# Fitting an antibody to ribonuclease VapC

An arginine juts from a helix of ribonuclease VapC, within reach of both chains of our starting antibody Fv. Around it lie the helices, loops and strands that make up the site.

Target: MNYLLDTNACIALINGKPPAVRAKLQKATDAGAQVFVSSIALFELWYGVAKSSRREFNKKRLEVFLAGPVHPLPFEDVDAELAGAIRADLESIGKPIGAYALLIAGQAMRNKLTLITANLSELARIKALAWADWGKP

Starting binder: VH: EVQLQQSGAELVKPGASVKLSCTASGFTISNISIHWVKQRPEKGLEWIGRIFLKRGDIKYDPKFQDKATITADTSSNTAYLQLSSLTSEDTAVYYCAGRGINGFLYWGQGTTLTVSS VL: DIQMTQSPASLSASVGETVTITCRASGNLYELLAWYQQKQGKSPQLLVYNAENLRDGVPSRFSGSGSGTQYSLKINSLQPEDFGSYYCQHLDGSSWTFGGGTKLEIK

Every structure and binding outcome here is computed, not measured. Each step tests replacements against the current lead, the best design so far. Binder residues carry H: (heavy) or L: (light), target residues have no prefix, and numbering runs sequentially along each chain.

## The heavy-chain loops and CDR-L3

Step 1. H:Ile32 rests on Pro69, and H:Arg55 hydrogen-bonds to the Leu66 and Val70 backbone. True or false: H:I32Y with H:R55D would cost some binding?

Prediction: True, much is lost. H:Tyr32 hydrogen-bonds to Gln26, Thr29 and Asp30, but H:Asp55 holds no steady contact. Aspartate cannot donate hydrogen bonds to backbone carbonyls, which may explain the loss.

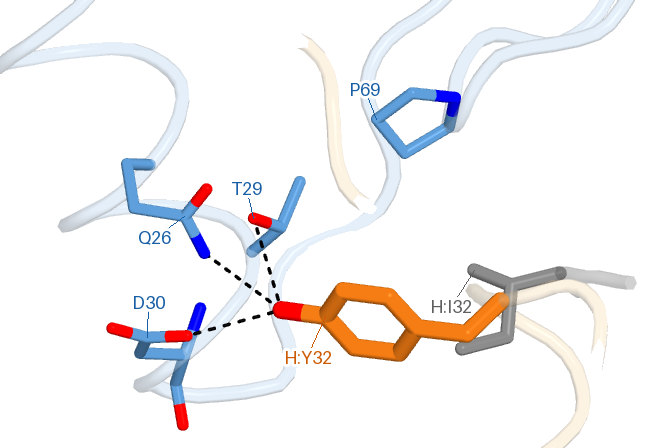
H:I32Y near Gln26, Thr29, Asp30 and Pro69, with the old side chain gray, the new one orange and target residues blue. The close-ups each come from a single predicted structure, whose polar contacts are dashed; the text goes by what most predictions agree on, which may be fewer bonds.

Step 2. H:Ile32 still touches Pro69, while L:Gly93 has no stable partner. Suppose H:I32R and L:G93A are introduced: what happens to binding?

Prediction: It likely improves, and both join the current lead. H:Arg32 hydrogen-bonds to Thr29, and the new methyl of L:Ala93 meets Glu63. Either could supply the gain.

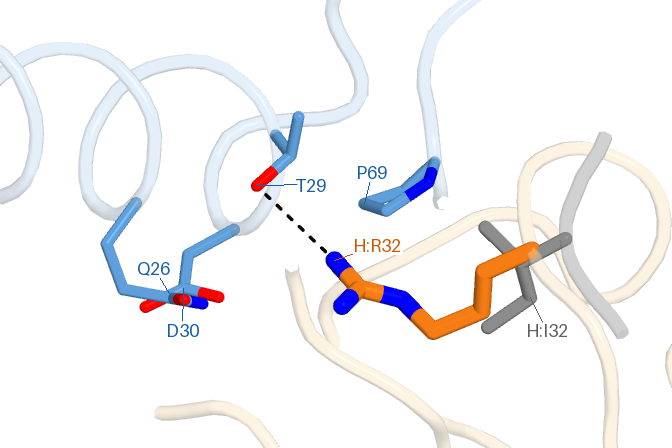
H:I32R with Gln26, Thr29, Asp30 and Pro69.

Step 3. H:Phe52 lies against His71, and L:Leu91 grazes Val64. Does the H:F52M, L:L91I variant bind more tightly than the current lead?

Prediction: No, binding is essentially unchanged, and neither is kept. H:Met52 settles on Ala67, perhaps trading one packing contact for another, while L:Ile91 still only brushes Val64.

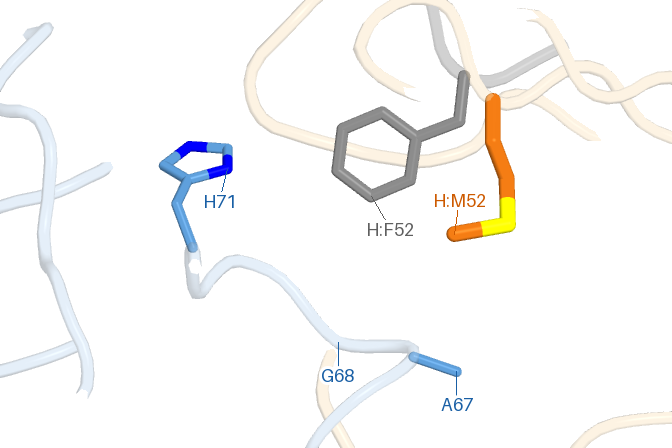
H:F52M with Ala67, Gly68 and His71.

Step 4. H:Arg99 hydrogen-bonds to the Val64 and Ala67 backbone and lies along Ala67 and Gly68. H:Leu105 touches Gln26. Should we expect H:R99K with H:L105Y to leave binding intact, or change it?

Prediction: Change it, much for the worse. H:Lys99 keeps only the Val64 bond, and H:Tyr105 still meets Gln26. Lost coverage of Ala67 and Gly68 is a plausible cause, though tyrosine's bulk may contribute.

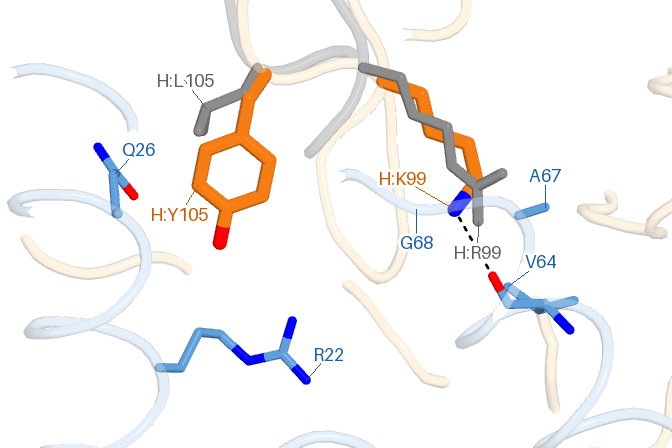
H:R99K and H:L105Y with Gln26, Val64, Ala67 and Gly68.

## The light-chain face and the His71 edge

Step 5. L:Tyr30 sits against Glu56, Phe57 and Lys60, and framework residue L:Tyr49 against Arg22. True or false: L:Y30T with L:Y49R would weaken binding?

Prediction: True, severely. No reliable pose emerges, so new contacts cannot be read. Threonine may be too small to replace a ring, and arginine may repel Arg22.

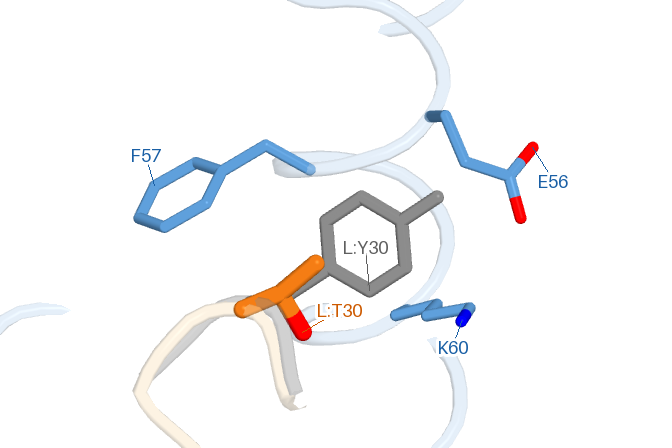
L:Y30T with Glu56, Phe57 and Lys60.

Step 6. H:Phe52 contacts His71, while L:Asn50 skims Ile14 and Arg61. Suppose we introduce H:F52L and L:N50S: how does binding respond?

Prediction: It probably weakens sharply. H:Leu52 only grazes Ala67, L:Ser50 just reaches Arg22, and L:Glu31 loses its salt bridge to Arg61. Methionine also left His71 without a net predicted penalty, so leucine's branching or the light-chain change may matter more.

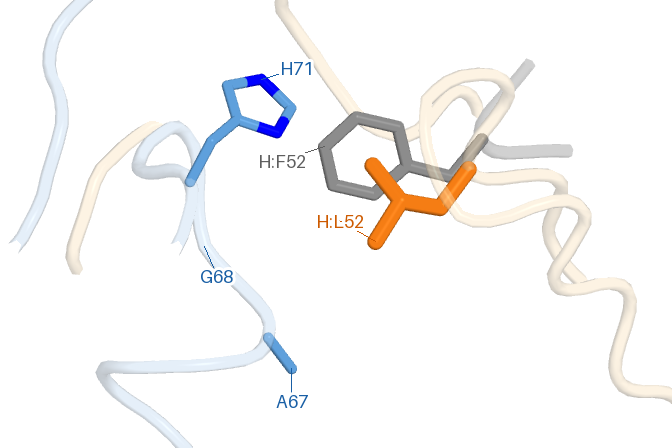
H:F52L with Ala67, Gly68 and His71.

Step 7. H:Asn31 lightly touches Gly32, Gln34, Pro69 and His71, as L:Leu91 does Val64. Does H:N31H with L:L91I tighten binding?

Prediction: No, it stays about the same. H:His31 rests on Gln34 and L:Ile91 on Val64, but these contacts apparently add little. Neither replacement is kept.

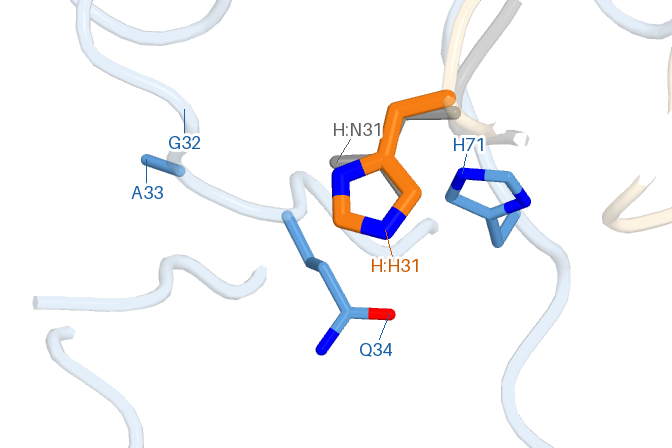
H:N31H with Gly32, Ala33, Gln34 and His71.

Step 8. H:Lys54 leans on His71, while H:Arg55 bonds to the Leu66 and Val70 backbone and touches Ala67. Should we expect H:K54G with H:R55K to preserve binding, or change it?

Prediction: Preserve it, so the current lead stands. H:Gly54 scarcely reaches His71, but H:Lys55 hydrogen-bonds to the backbone of Leu66, Gly68 and Val70. Another long, positive donor seems able to do arginine's job.

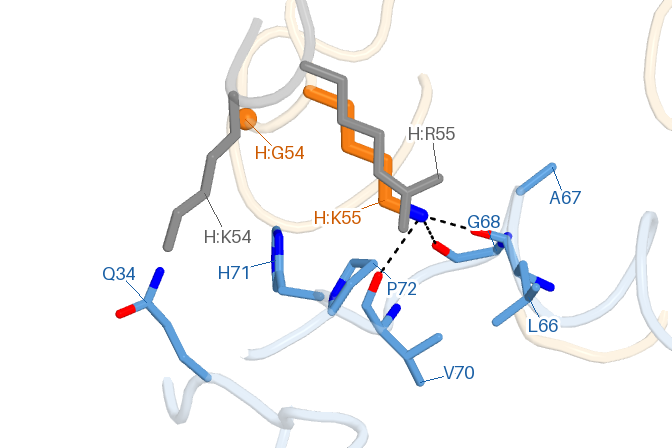
H:R55K and H:K54G with Leu66, Gly68, Val70 and His71.

Step 9. L:Leu32 nestles against Lys60, Arg61 and Val64, and L:Asp56 brushes Ala23. True or false: L:L32Y with L:D56T would cost binding?

Prediction: True, a great deal. The modelled complex is too uncertain to assign contacts. Tyrosine may crowd the helix where leucine fits, although removing the aspartate's charge could also matter.

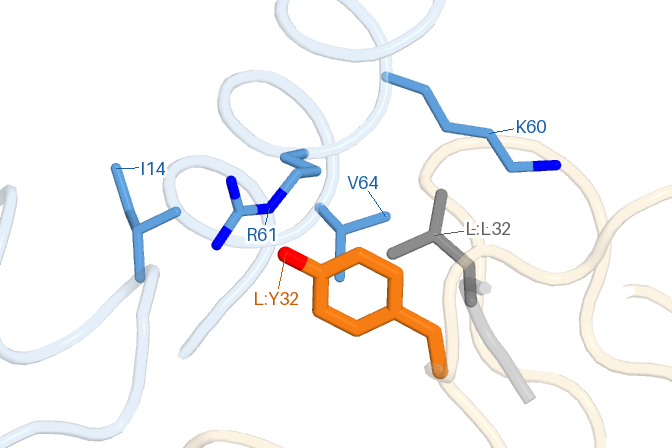
L:L32Y with Ile14, Lys60, Arg61 and Val64.

## CDR-H2 and CDR-L2

Step 10. H:Arg55 holds the backbone of Leu66 and Val70, and L:Asn53 that of Asn15. Suppose H:R55S and L:N53Y go in: what becomes of binding?

Prediction: It probably weakens. L:Tyr53 keeps the Asn15 bond and adds one to Lys17, but H:Ser55 has no lasting contact, and H:Phe52 leaves His71. Serine is likely too short to reach the backbone.

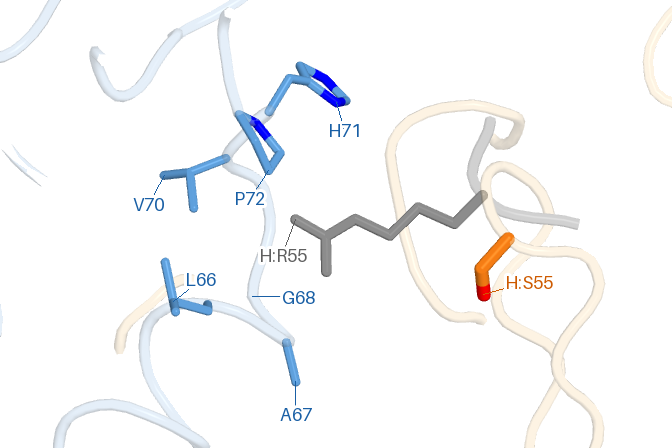
H:R55S with Leu66, Ala67, Val70 and His71.

Step 11. H:Phe52 rests on His71, and the light chain's L:Arg55 has no steady target partner. Does the H:F52Y, L:R55E variant bind more tightly?

Prediction: Yes, and it becomes the current lead. H:Tyr52 retains His71 and adds a hydrogen bond to the Gly68 backbone. L:Glu55 forms a salt bridge with Arg22 and a hydrogen bond with Gln26, while L:Glu52 pairs with Lys17. Both the added hydroxyl and better charge matching may help.

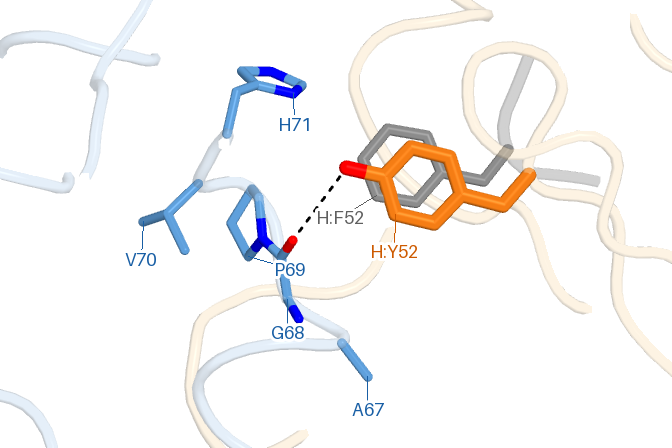
H:F52Y with Gly68, Pro69 and His71.

Step 12. H:Tyr52 now engages Gly68 and His71, while L:Asn53 bonds to the Asn15 backbone. Should we expect H:Y52N with L:N53H to leave binding intact, or change it?

Prediction: Change it, for the worse. L:His53 keeps the Asn15 bond and touches Lys17, which loses its bridge to L:Glu52. H:Asn52 disengages, and H:Arg55 loses its Gly68 and Val70 bonds, suggesting that a larger side chain at H:52 helps seat the loop.

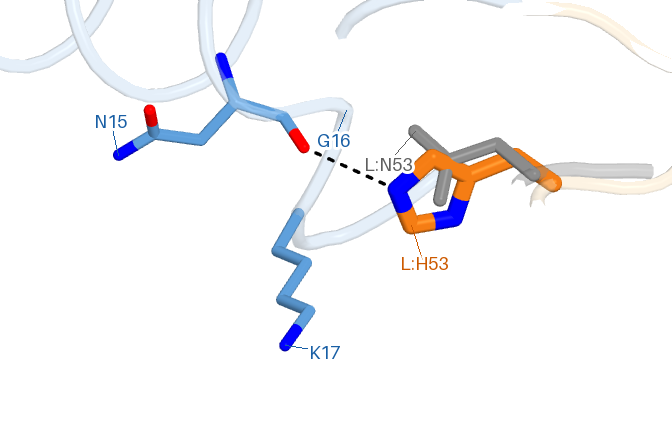
L:N53H with Asn15, Gly16 and Lys17.

## The helical surface around Arg22 and Val64

Step 13. L:Tyr30 covers Glu56, Phe57 and Lys60. L:Tyr49 touches Gly16 and Arg22, hydrogen-bonding to the latter. True or false: L:Y30F with L:Y49F would cost binding?

Prediction: False; binding is retained, though neither is adopted. Both rings keep their packing partners, so the hydroxyls appear dispensable.

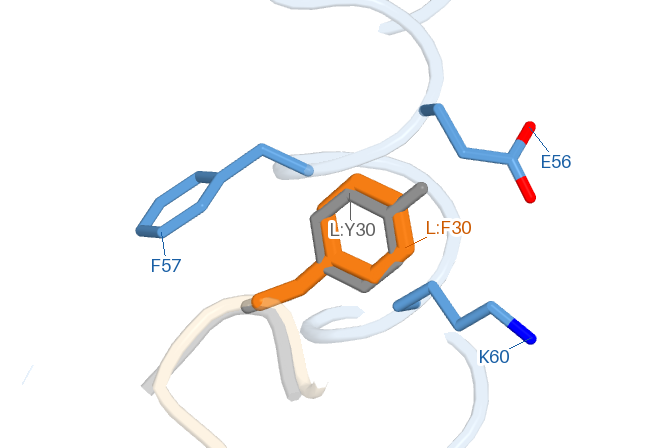
L:Y30F with Glu56, Phe57 and Lys60.

Step 14. H:Arg99 bonds to the Val64 and Ala67 backbone and covers Ala67 and Gly68, while H:Asn102 hydrogen-bonds to Arg22. Suppose H:R99F and H:N102M are introduced: what happens to binding?

Prediction: It likely improves, and both are carried forward. H:Phe99 lies over Val64, Ala67 and Gly68, and H:Met102 reaches Ile14, Val64 and Phe65. H:Ile101 adds contact with Leu13 and bonds to Arg22 through its own backbone. Burying this nonpolar patch plausibly outweighs the lost hydrogen bonds, though neither replacement can be credited alone.

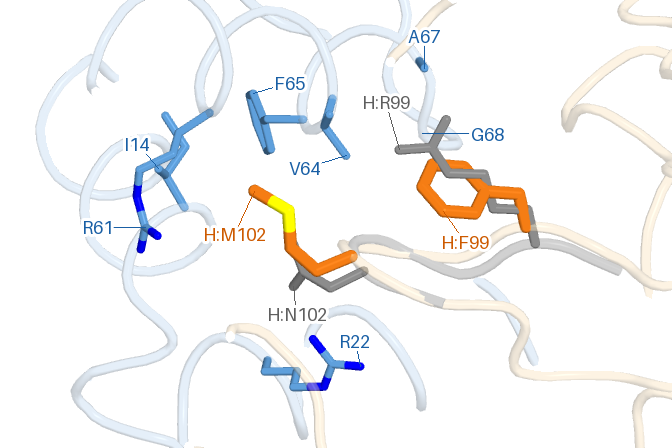
H:R99F and H:N102M with Ile14, Arg22, Val64, Phe65, Ala67 and Gly68.

Step 15. H:Arg55 grips the Leu66 and Val70 backbone, and H:Met102 sits among Ile14, Val64 and Phe65. Does the H:R55V, H:M102E variant bind more tightly?

Prediction: No; binding is far weaker. H:Val55 makes no stable contact, and H:Glu102 abandons the patch for a salt bridge with Arg22. H:Phe99 also loses Val64, and H:Ile101 loses Leu13. Charge pairing apparently cannot repay the missing packing and backbone bonds.

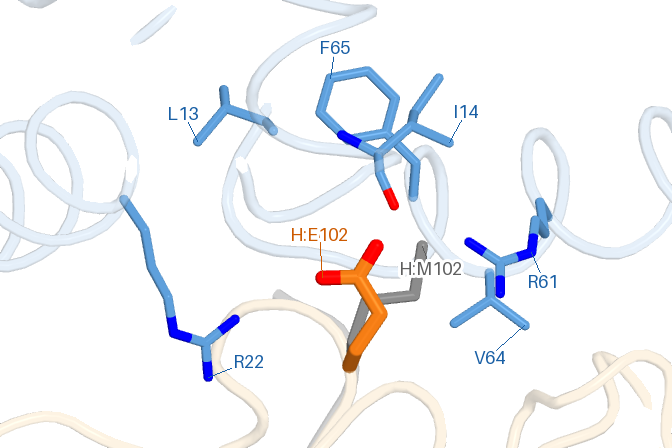
H:M102E with Ile14, Arg22, Val64 and Phe65.

## The whole interface

The best design comes from step 14 and is predicted to bind far better than the start. It carries H:I32R, H:F52Y, H:R99F, H:N102M, L:R55E and L:G93A.

Final binder: VH: EVQLQQSGAELVKPGASVKLSCTASGFTISNRSIHWVKQRPEKGLEWIGRIYLKRGDIKYDPKFQDKATITADTSSNTAYLQLSSLTSEDTAVYYCAGFGIMGFLYWGQGTTLTVSS VL: DIQMTQSPASLSASVGETVTITCRASGNLYELLAWYQQKQGKSPQLLVYNAENLEDGVPSRFSGSGSGTQYSLKINSLQPEDFGSYYCQHLDASSWTFGGGTKLEIK

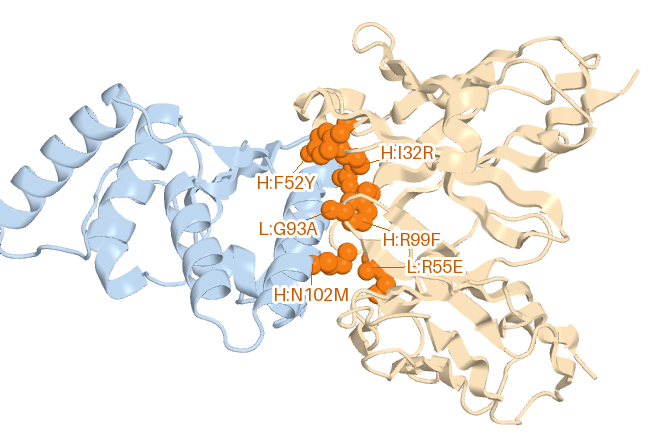
The final complex, with the target pale blue, the binder pale orange and side chains that differ from the start as orange spheres.

What does VapC want? Replacements come in pairs here, so each position's preference is an inference. At the center, the predictions favor hydrophobic side chains at H:99, H:101 and H:102, covering the patch around Leu13, Ile14, Val64 and Phe65. Along Leu66 to His71, they favor tyrosine at H:52 and a long, positive donor, arginine or lysine, at H:55.

On the light chain, they favor aromatic rings at L:30 and L:49, leucine at L:32, and glutamate at L:55 facing Arg22. H:Arg32 and L:Ala93 are favored as a pair.

The predictions argue against short side chains at H:55, leucine or asparagine at H:52, lysine at H:99, glutamate at H:102, tyrosine at L:32, and removing both light-chain rings. New polar contacts alone are a poor guide, since several variants gain them and are still predicted to bind more weakly.